The starting design is a nanobody that lies against a mostly helical surface of septicolysin, reaching it with all three CDR loops and part of its framework. All structures and outcomes described here are computed, and none has been measured.

The target sequence is: MLLAEALAERAEAQNRLKKLTERLGAVARVQEGDTPEEDPQALLEEAEALFGTIEQLIRRINATNLNTAFDETRTLTDAIAQRDSALLKRRFYTQMADTSSTRQDRFSRNEIRYVSALNVAELRTKADQASKEYRLLDTRIQQLNWMTELQ

The starting nanobody is: QVQLVESGGGSVQAGGSLRLSCAASGNIDSVKIMGWFRQGPGKEREGVASIIREDGLTYYTDSVKGRFTISQDNAKNTIYLQMNSLKPEDTAMYFCAGKAGDFESDYGTIKATYWGRGTQVTVSS

Structure prediction before any mutation:
Amino acid sequence: MLLAEALAERAEAQNRLKKLTERLGAVARVQEGDTPEEDPQALLEEAEALFGTIEQLIRRINATNLNTAFDETRTLTDAIAQRDSALLKRRFYTQMADTSSTRQDRFSRNEIRYVSALNVAELRTKADQASKEYRLLDTRIQQLNWMTELQ
Amino acid sequence: QVQLVESGGGSVQAGGSLRLSCAASGNIDSVKIMGWFRQGPGKEREGVASIIREDGLTYYTDSVKGRFTISQDNAKNTIYLQMNSLKPEDTAMYFCAGKAGDFESDYGTIKATYWGRGTQVTVSS
Repeated sequence: MLLAEALAERAEAQNRLKKLTERLGAVARVQEGDTPEEDPQALLEEAEALFGTIEQLIRRINATNLNTAFDETRTLTDAIAQRDSALLKRRFYTQMADTSSTRQDRFSRNEIRYVSALNVAELRTKADQASKEYRLLDTRIQQLNWMTELQ
Repeated sequence: QVQLVESGGGSVQAGGSLRLSCAASGNIDSVKIMGWFRQGPGKEREGVASIIREDGLTYYTDSVKGRFTISQDNAKNTIYLQMNSLKPEDTAMYFCAGKAGDFESDYGTIKATYWGRGTQVTVSS
């Protein structure tokens, strides 16, 4: 099994569990004298089996990420952290740039103006740099996930 | 939709060389990574090599590193696999693959992997 396949199976199993939770919640209580639309015990057992599947996938994925070289100095684990940090930076700088450039309320009090307390152009540049870093890291992480055998 | 067509497979003696080609057509702009996979007799499909289309960055599995070279000609939407110093263990059906997606997405939102029909490589001792 490839690492990319294991990542997809984990996501599918987690989504399956989410849907089972909704279905079980819908039939967990019924009016006295009624029969549930689905068997709640069967849904519960299916959900409980998924806990083991998800745990084993997580453990194997983590072991594989730790033991896979990204480059001469970094593992996949290191690169994923850097990619996630780049996403955090992009979101932060984009939000601050948007907030700092918000147009003045057209119906606000006359003679009151708001000006940016931050350099919007620098924030946009940092957001663009973080976006590029995220893209380059993510593409390379995907390349490795696609080719790496799951341990 | 993306279509992938492999060529260049065949039979060769151990120590020999082959060059595989994979021509891509259709909505190729969505494809970010192209690569080669192989499936030997009684084995699971495994990765061989891949290339990132934008910057040409390559990856090789350990079993082929130093012997195989992946390359691309983006003007022709084609990737190549130069296979040197072939061993009987390299005998497999070789598949071209393309991975499409939005790079801003995590694995759960990347839409498709495209596969070619495969080309047979047989290495005799």

Residues are numbered sequentially along each chain, without an antibody scheme. The binder's I33, F37, A97 and K99 surround target W146, while its S50 and the backbone of L57 hydrogen-bond to target Q143.

The mutant K99→A improves predicted binding. In CDR3, the lysine rests against target Q142 and W146, whereas alanine touches only W146. Elsewhere, binder R45 gains a salt bridge to target E149, and binder D106 meets target Y134. Removing a long, charged side chain beside the tryptophan may let the loop settle more comfortably. The edit is carried forward.

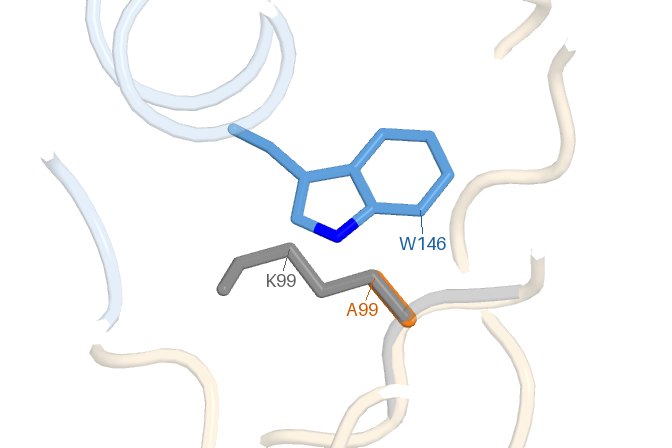
K99→A beside target W146, with the old binder laid onto the new pose, the old side chain gray, the new one orange and the target blue. Each close-up shows one of several predicted models, with close polar atoms joined by dashes; the text goes by what most predictions agree on, which may be fewer bonds.

S50→H, in CDR2, is predicted to destabilize the complex severely. Serine hydrogen-bonds to target Q143 through both backbone and side chain, and lies against W146 and M147. With histidine, the binder cannot be placed reliably, perhaps because a ring does not fit this space. Serine stays.

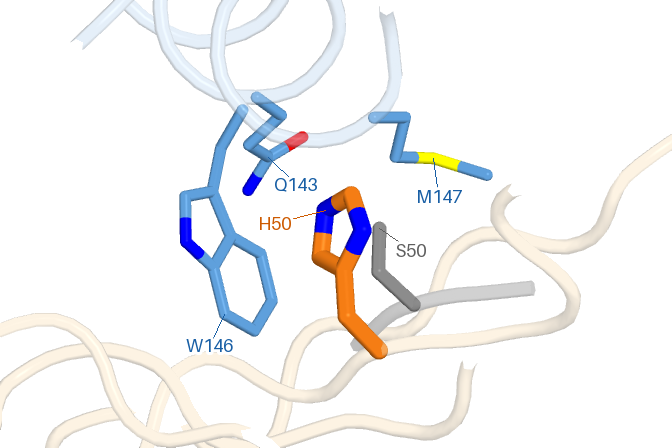
S50→H with target Q143, W146 and M147.

Combining L57→R, A100→S and F103→Y reduces predicted binding. The CDR2 arginine adds a hydrogen bond to the backbone of target L136 but approaches the similarly charged R140. In CDR3, position 100 still has no stable partner, the new tyrosine only grazes target Q142, and Y107 loses target R83 and D84. No single edit can be blamed, and none is kept.

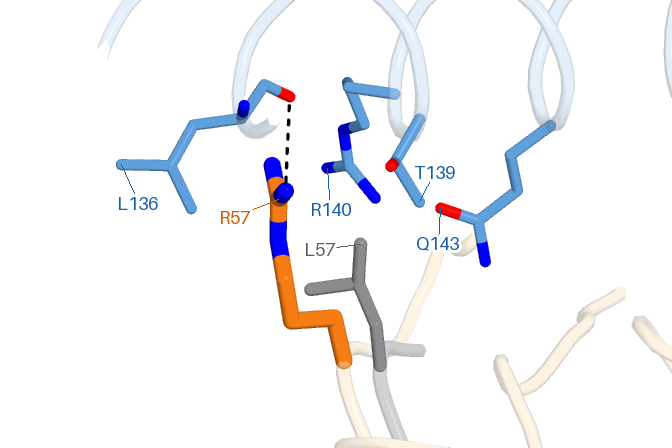
L57→R among target L136, T139, R140 and Q143.

With I33→V, S50→Y and D102→P, predicted binding falls sharply. Beforehand, binder I33 and S50 both touch target W146, and binder D102 brushes target Q142; afterwards, no dependable pose emerges. Crowding at position 50 would agree with the histidine result, although the other edits may contribute. The mutant is discarded.

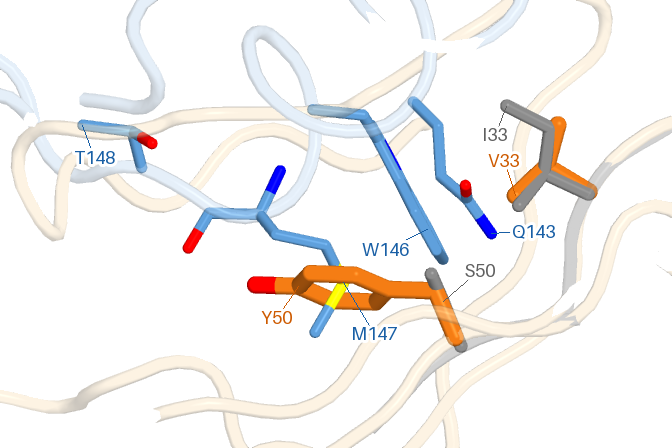
S50→Y and I33→V laid onto the earlier design's pose, near target Q143, W146 and M147.

The pair G35→Y and T113→A also greatly reduces predicted binding. Replacing a CDR1 glycine that scarcely reaches target W146, tyrosine contacts Q143, W146, M147 and the backbone of Q142, and the pose shifts. In CDR3, alanine loses threonine's hydrogen bonds to target E5 and W146. The added bulk may displace the binder, or the missing hydroxyl may matter more. Both edits are dropped.

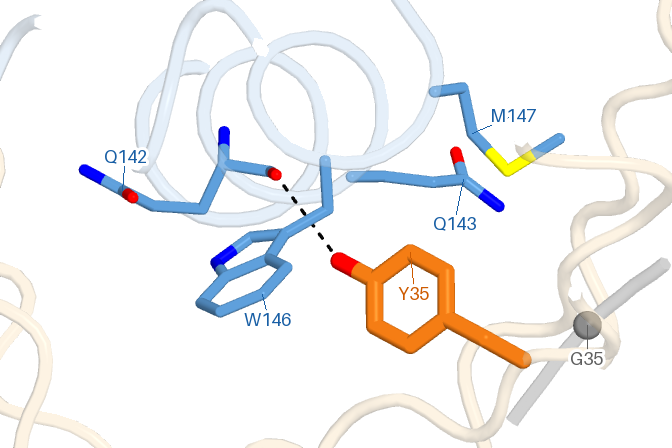
G35→Y with target Q142, Q143, W146 and M147.

On its own, I33→V is predicted to destabilize the complex. This CDR1 residue still touches target W146 when one carbon shorter, but binder Y107 loses its contact with target R83 and its hydrogen bond to D84. The local contacts do not explain this indirect effect. Isoleucine is retained.

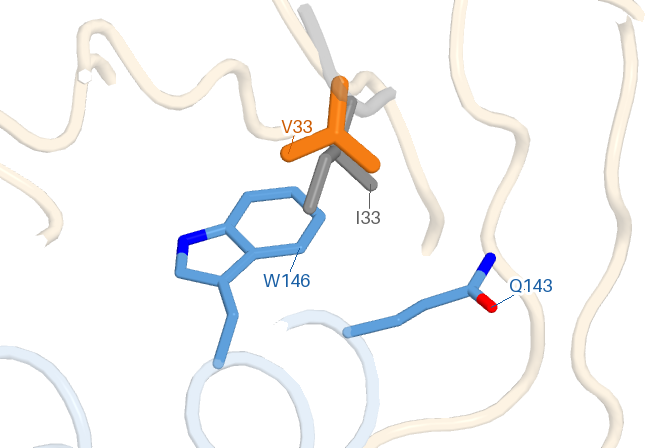
I33→V beside target Q143 and W146.

L57→Y with F103→Y leaves predicted binding essentially unchanged. Position 57 trades its backbone hydrogen bond to target Q143 for packing against R140, while either ring at 103 lies against target Q142. Gains and losses appear to balance, so the best design so far still carries only K99→A.

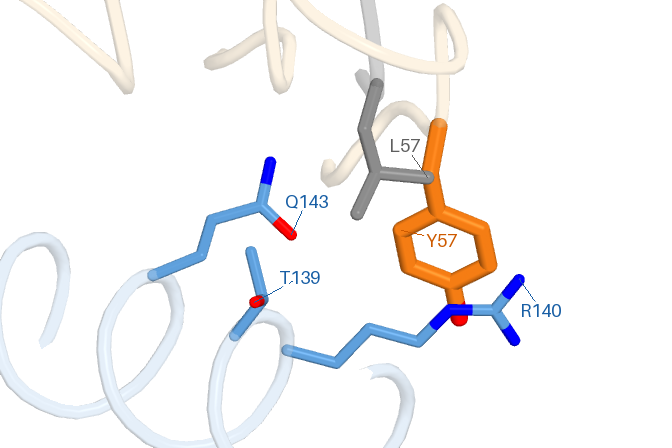
L57→Y near target T139, R140 and Q143.

L57→R together with G101→L is predicted to stabilize the complex. Arginine preserves the backbone bond to target Q143, and now lies along L136 while hydrogen-bonding to its backbone. In CDR3, leucine lightly touches target Q142, where glycine had no lasting contact, and F103 lets go of that glutamine. Since the arginine also appeared in a poorer mutant, its companions seem to matter. Both edits are adopted.

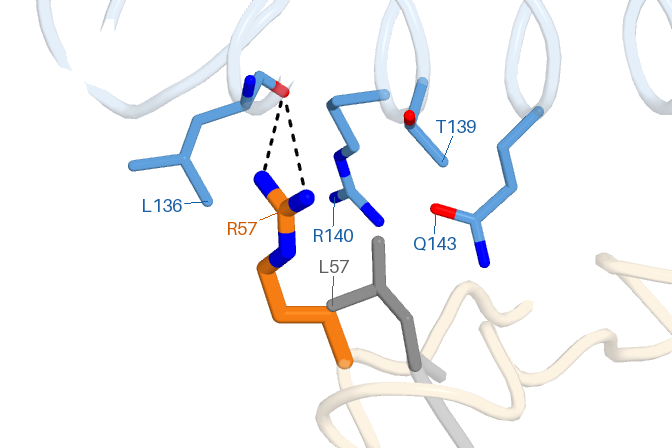
L57→R with target L136, T139, R140 and Q143.

The mutant bearing T58→I, Y107→F and G108→S improves predicted binding further. Position 58, in CDR2, keeps its backbone bond to target R140. In CDR3, phenylalanine stays against target R83, D84 and L87, and packs against Y134 in place of a backbone hydrogen bond. Serine retains glycine's backbone bonds to target D138 and Q142, loses the one to Y134, and adds a side-chain bond to D138. A hydroxyl suits that carboxylate, though its contribution is not isolated. All three edits join the best design so far.

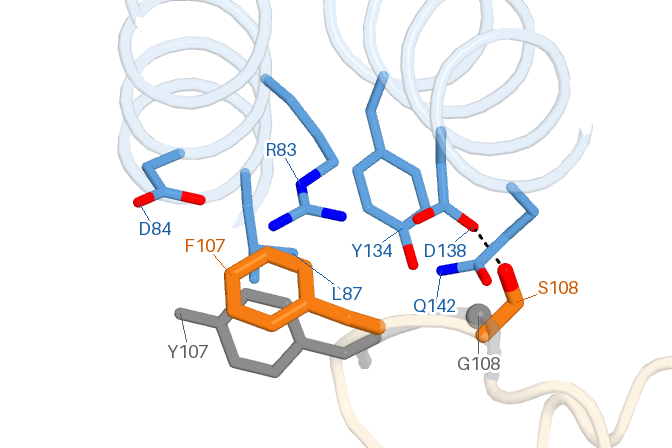
Y107→F and G108→S with target R83, D84, L87, Y134, D138 and Q142.

After D106→W and S108→Y, predicted binding is reduced. Tryptophan gives up aspartate's salt bridge to target R91, and tyrosine replaces serine's hydrogen bonds to target D138 and Q142 with packing alone. Between them, binder F107 loses target L87 and Y134, suggesting that two large rings disturb this stretch of CDR3. Neither is kept.

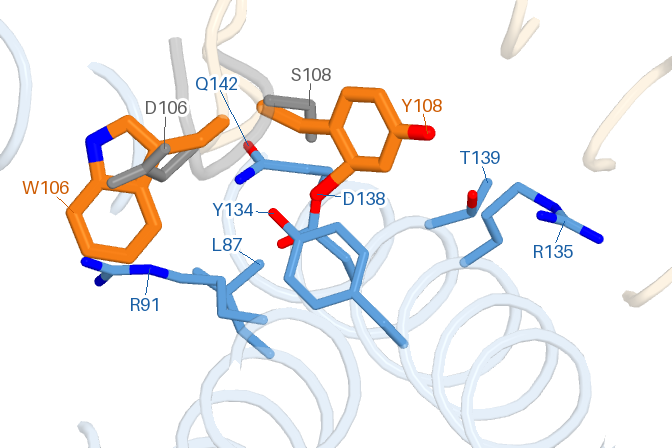
S108→Y and D106→W near target L87, R91, Y134, D138 and Q142.

A97→V causes a large drop in predicted binding. Both side chains touch target W146 from the base of CDR3, but with valine, binder T113 loses its hydrogen bond to that tryptophan and binder S108 loses its backbone bond to target D138. A branched residue probably crowds the ring and unsettles the loop. Alanine remains.

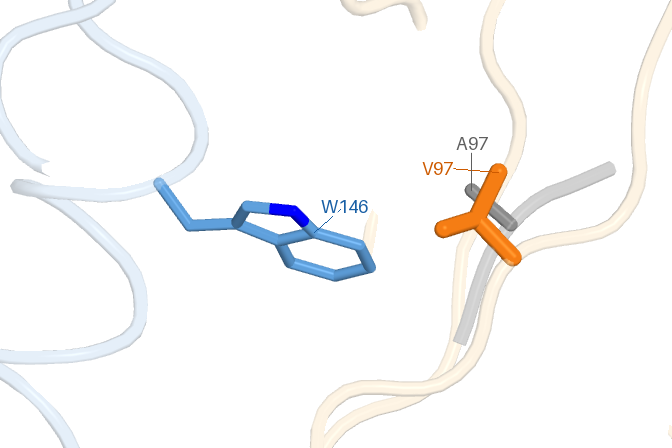
A97→V beside target W146.

I110→T is predicted to destabilize the complex strongly. The CDR3 isoleucine presses against target W146, while threonine leaves it and only skims target A4, A8 and Q142. A smaller, polar side chain is likely a poor cover for the indole ring, and the edit is rejected.

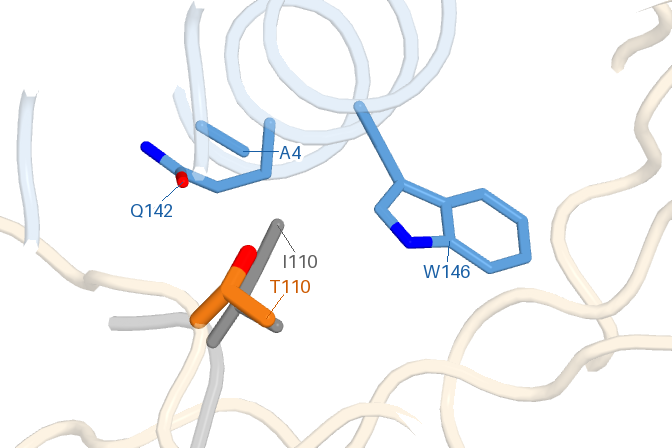
I110→T with target A4, Q142 and W146.

Together, D55→Y, Y59→L and L101→Y lower predicted binding. In CDR2, leucine at 59 preserves the contacts with target Q143, L144 and M147. Neither new tyrosine finds a steady partner, so position 55 loses its faint touch on target L136 and position 101 its packing against target Q142. Binder R57 also loses its bond to the L136 backbone. These effects cannot be separated, and the mutant is set aside.

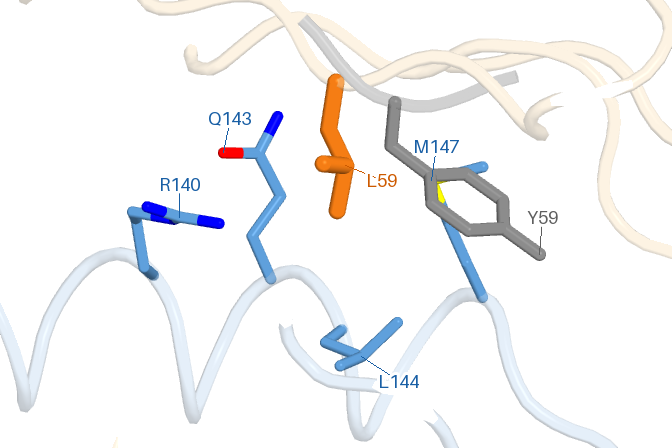
Y59→L among target R140, Q143, L144 and M147.

For I52→V, R57→Q and F107→L, the prediction is again a less stable complex. Valine keeps the CDR2 contacts with target T139 and Q143, but glutamine leaves target L136 for R140. Leucine holds only target Y134, giving up R83, D84 and L87. An aromatic ring may span these helices better, though the change at 57 could matter as much. The best design so far stands.

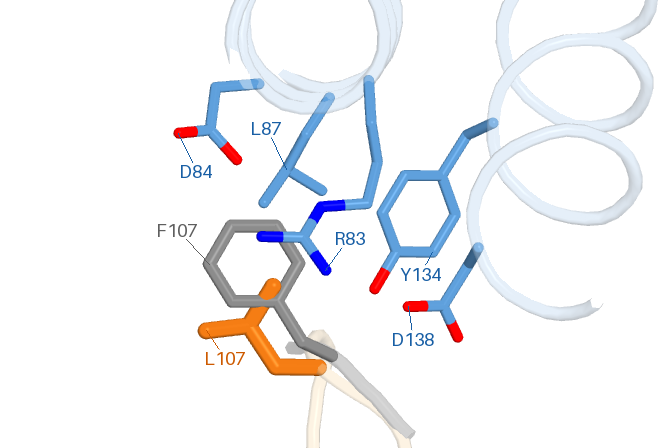
F107→L with target R83, D84, L87, Y134 and D138.

L101→F paired with T113→I reduces predicted binding. Phenylalanine meets target Q142 as leucine does. Isoleucine still touches target W146 but cannot make threonine's hydrogen bond, and binder D106 loses target L87 and R91. Both mutants lacking the hydroxyl at 113 fare poorly, which suggests a role for it, although each carries another edit. The pair is dropped.

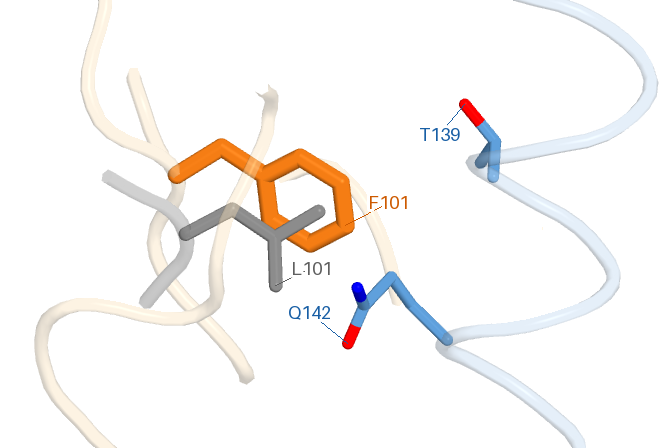
L101→F near target T139 and Q142.

With D106→S, predicted binding is about the same. Serine replaces the salt bridge to target R91 with a hydrogen bond and keeps the backbone bond to Y134, while losing contact with L87. A small polar residue therefore seems sufficient here. With no gain from the edit, aspartate stays.

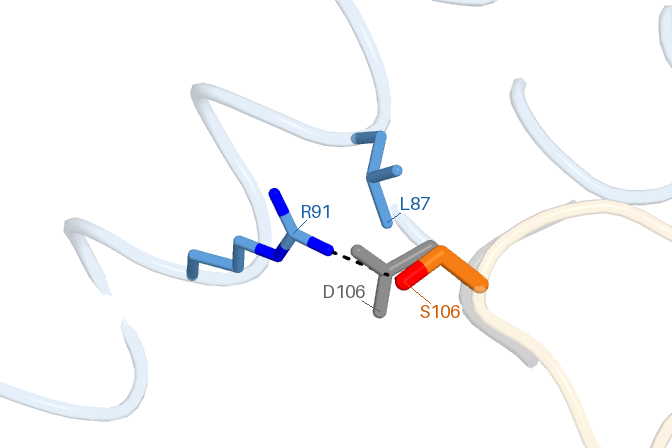
D106→S beside target L87 and R91.

The best design overall carries L57→R, T58→I, K99→A, G101→L, Y107→F and G108→S. Its predicted binding is greatly improved over the start, and its interface is modelled with confidence.

Its sequence is: QVQLVESGGGSVQAGGSLRLSCAASGNIDSVKIMGWFRQGPGKEREGVASIIREDGRIYYTDSVKGRFTISQDNAKNTIYLQMNSLKPEDTAMYFCAGAALDFESDFSTIKATYWGRGTQVTVSS

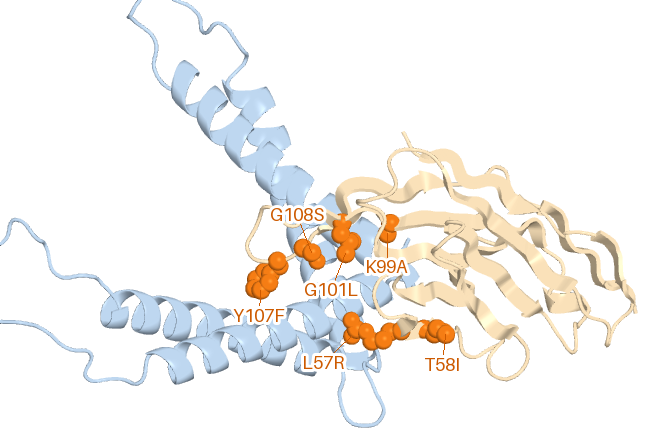
The final complex, with the target pale blue, the binder pale orange and side chains that differ from the start as orange spheres.

Against this target, the predictions favor a closely fitted, largely nonpolar pocket around W146, formed by the binder's F37, isoleucines at 33 and 110, alanines at 97 and 99, and a hydrogen-bonding threonine at 113. They also favor a small polar serine at binder position 50, facing target Q143. On the less direct evidence of combined edits, they prefer arginine at 57 against target L136, leucine at 101 beside Q142, an aromatic ring at 107 spanning L87 and Y134, and serine at 108 bonded to D138. Binder position 106 accepts either aspartate or serine opposite target R91. The changes to avoid are added bulk at binder positions 50 and 97, and probably 35, along with shortening either isoleucine that lines the tryptophan pocket.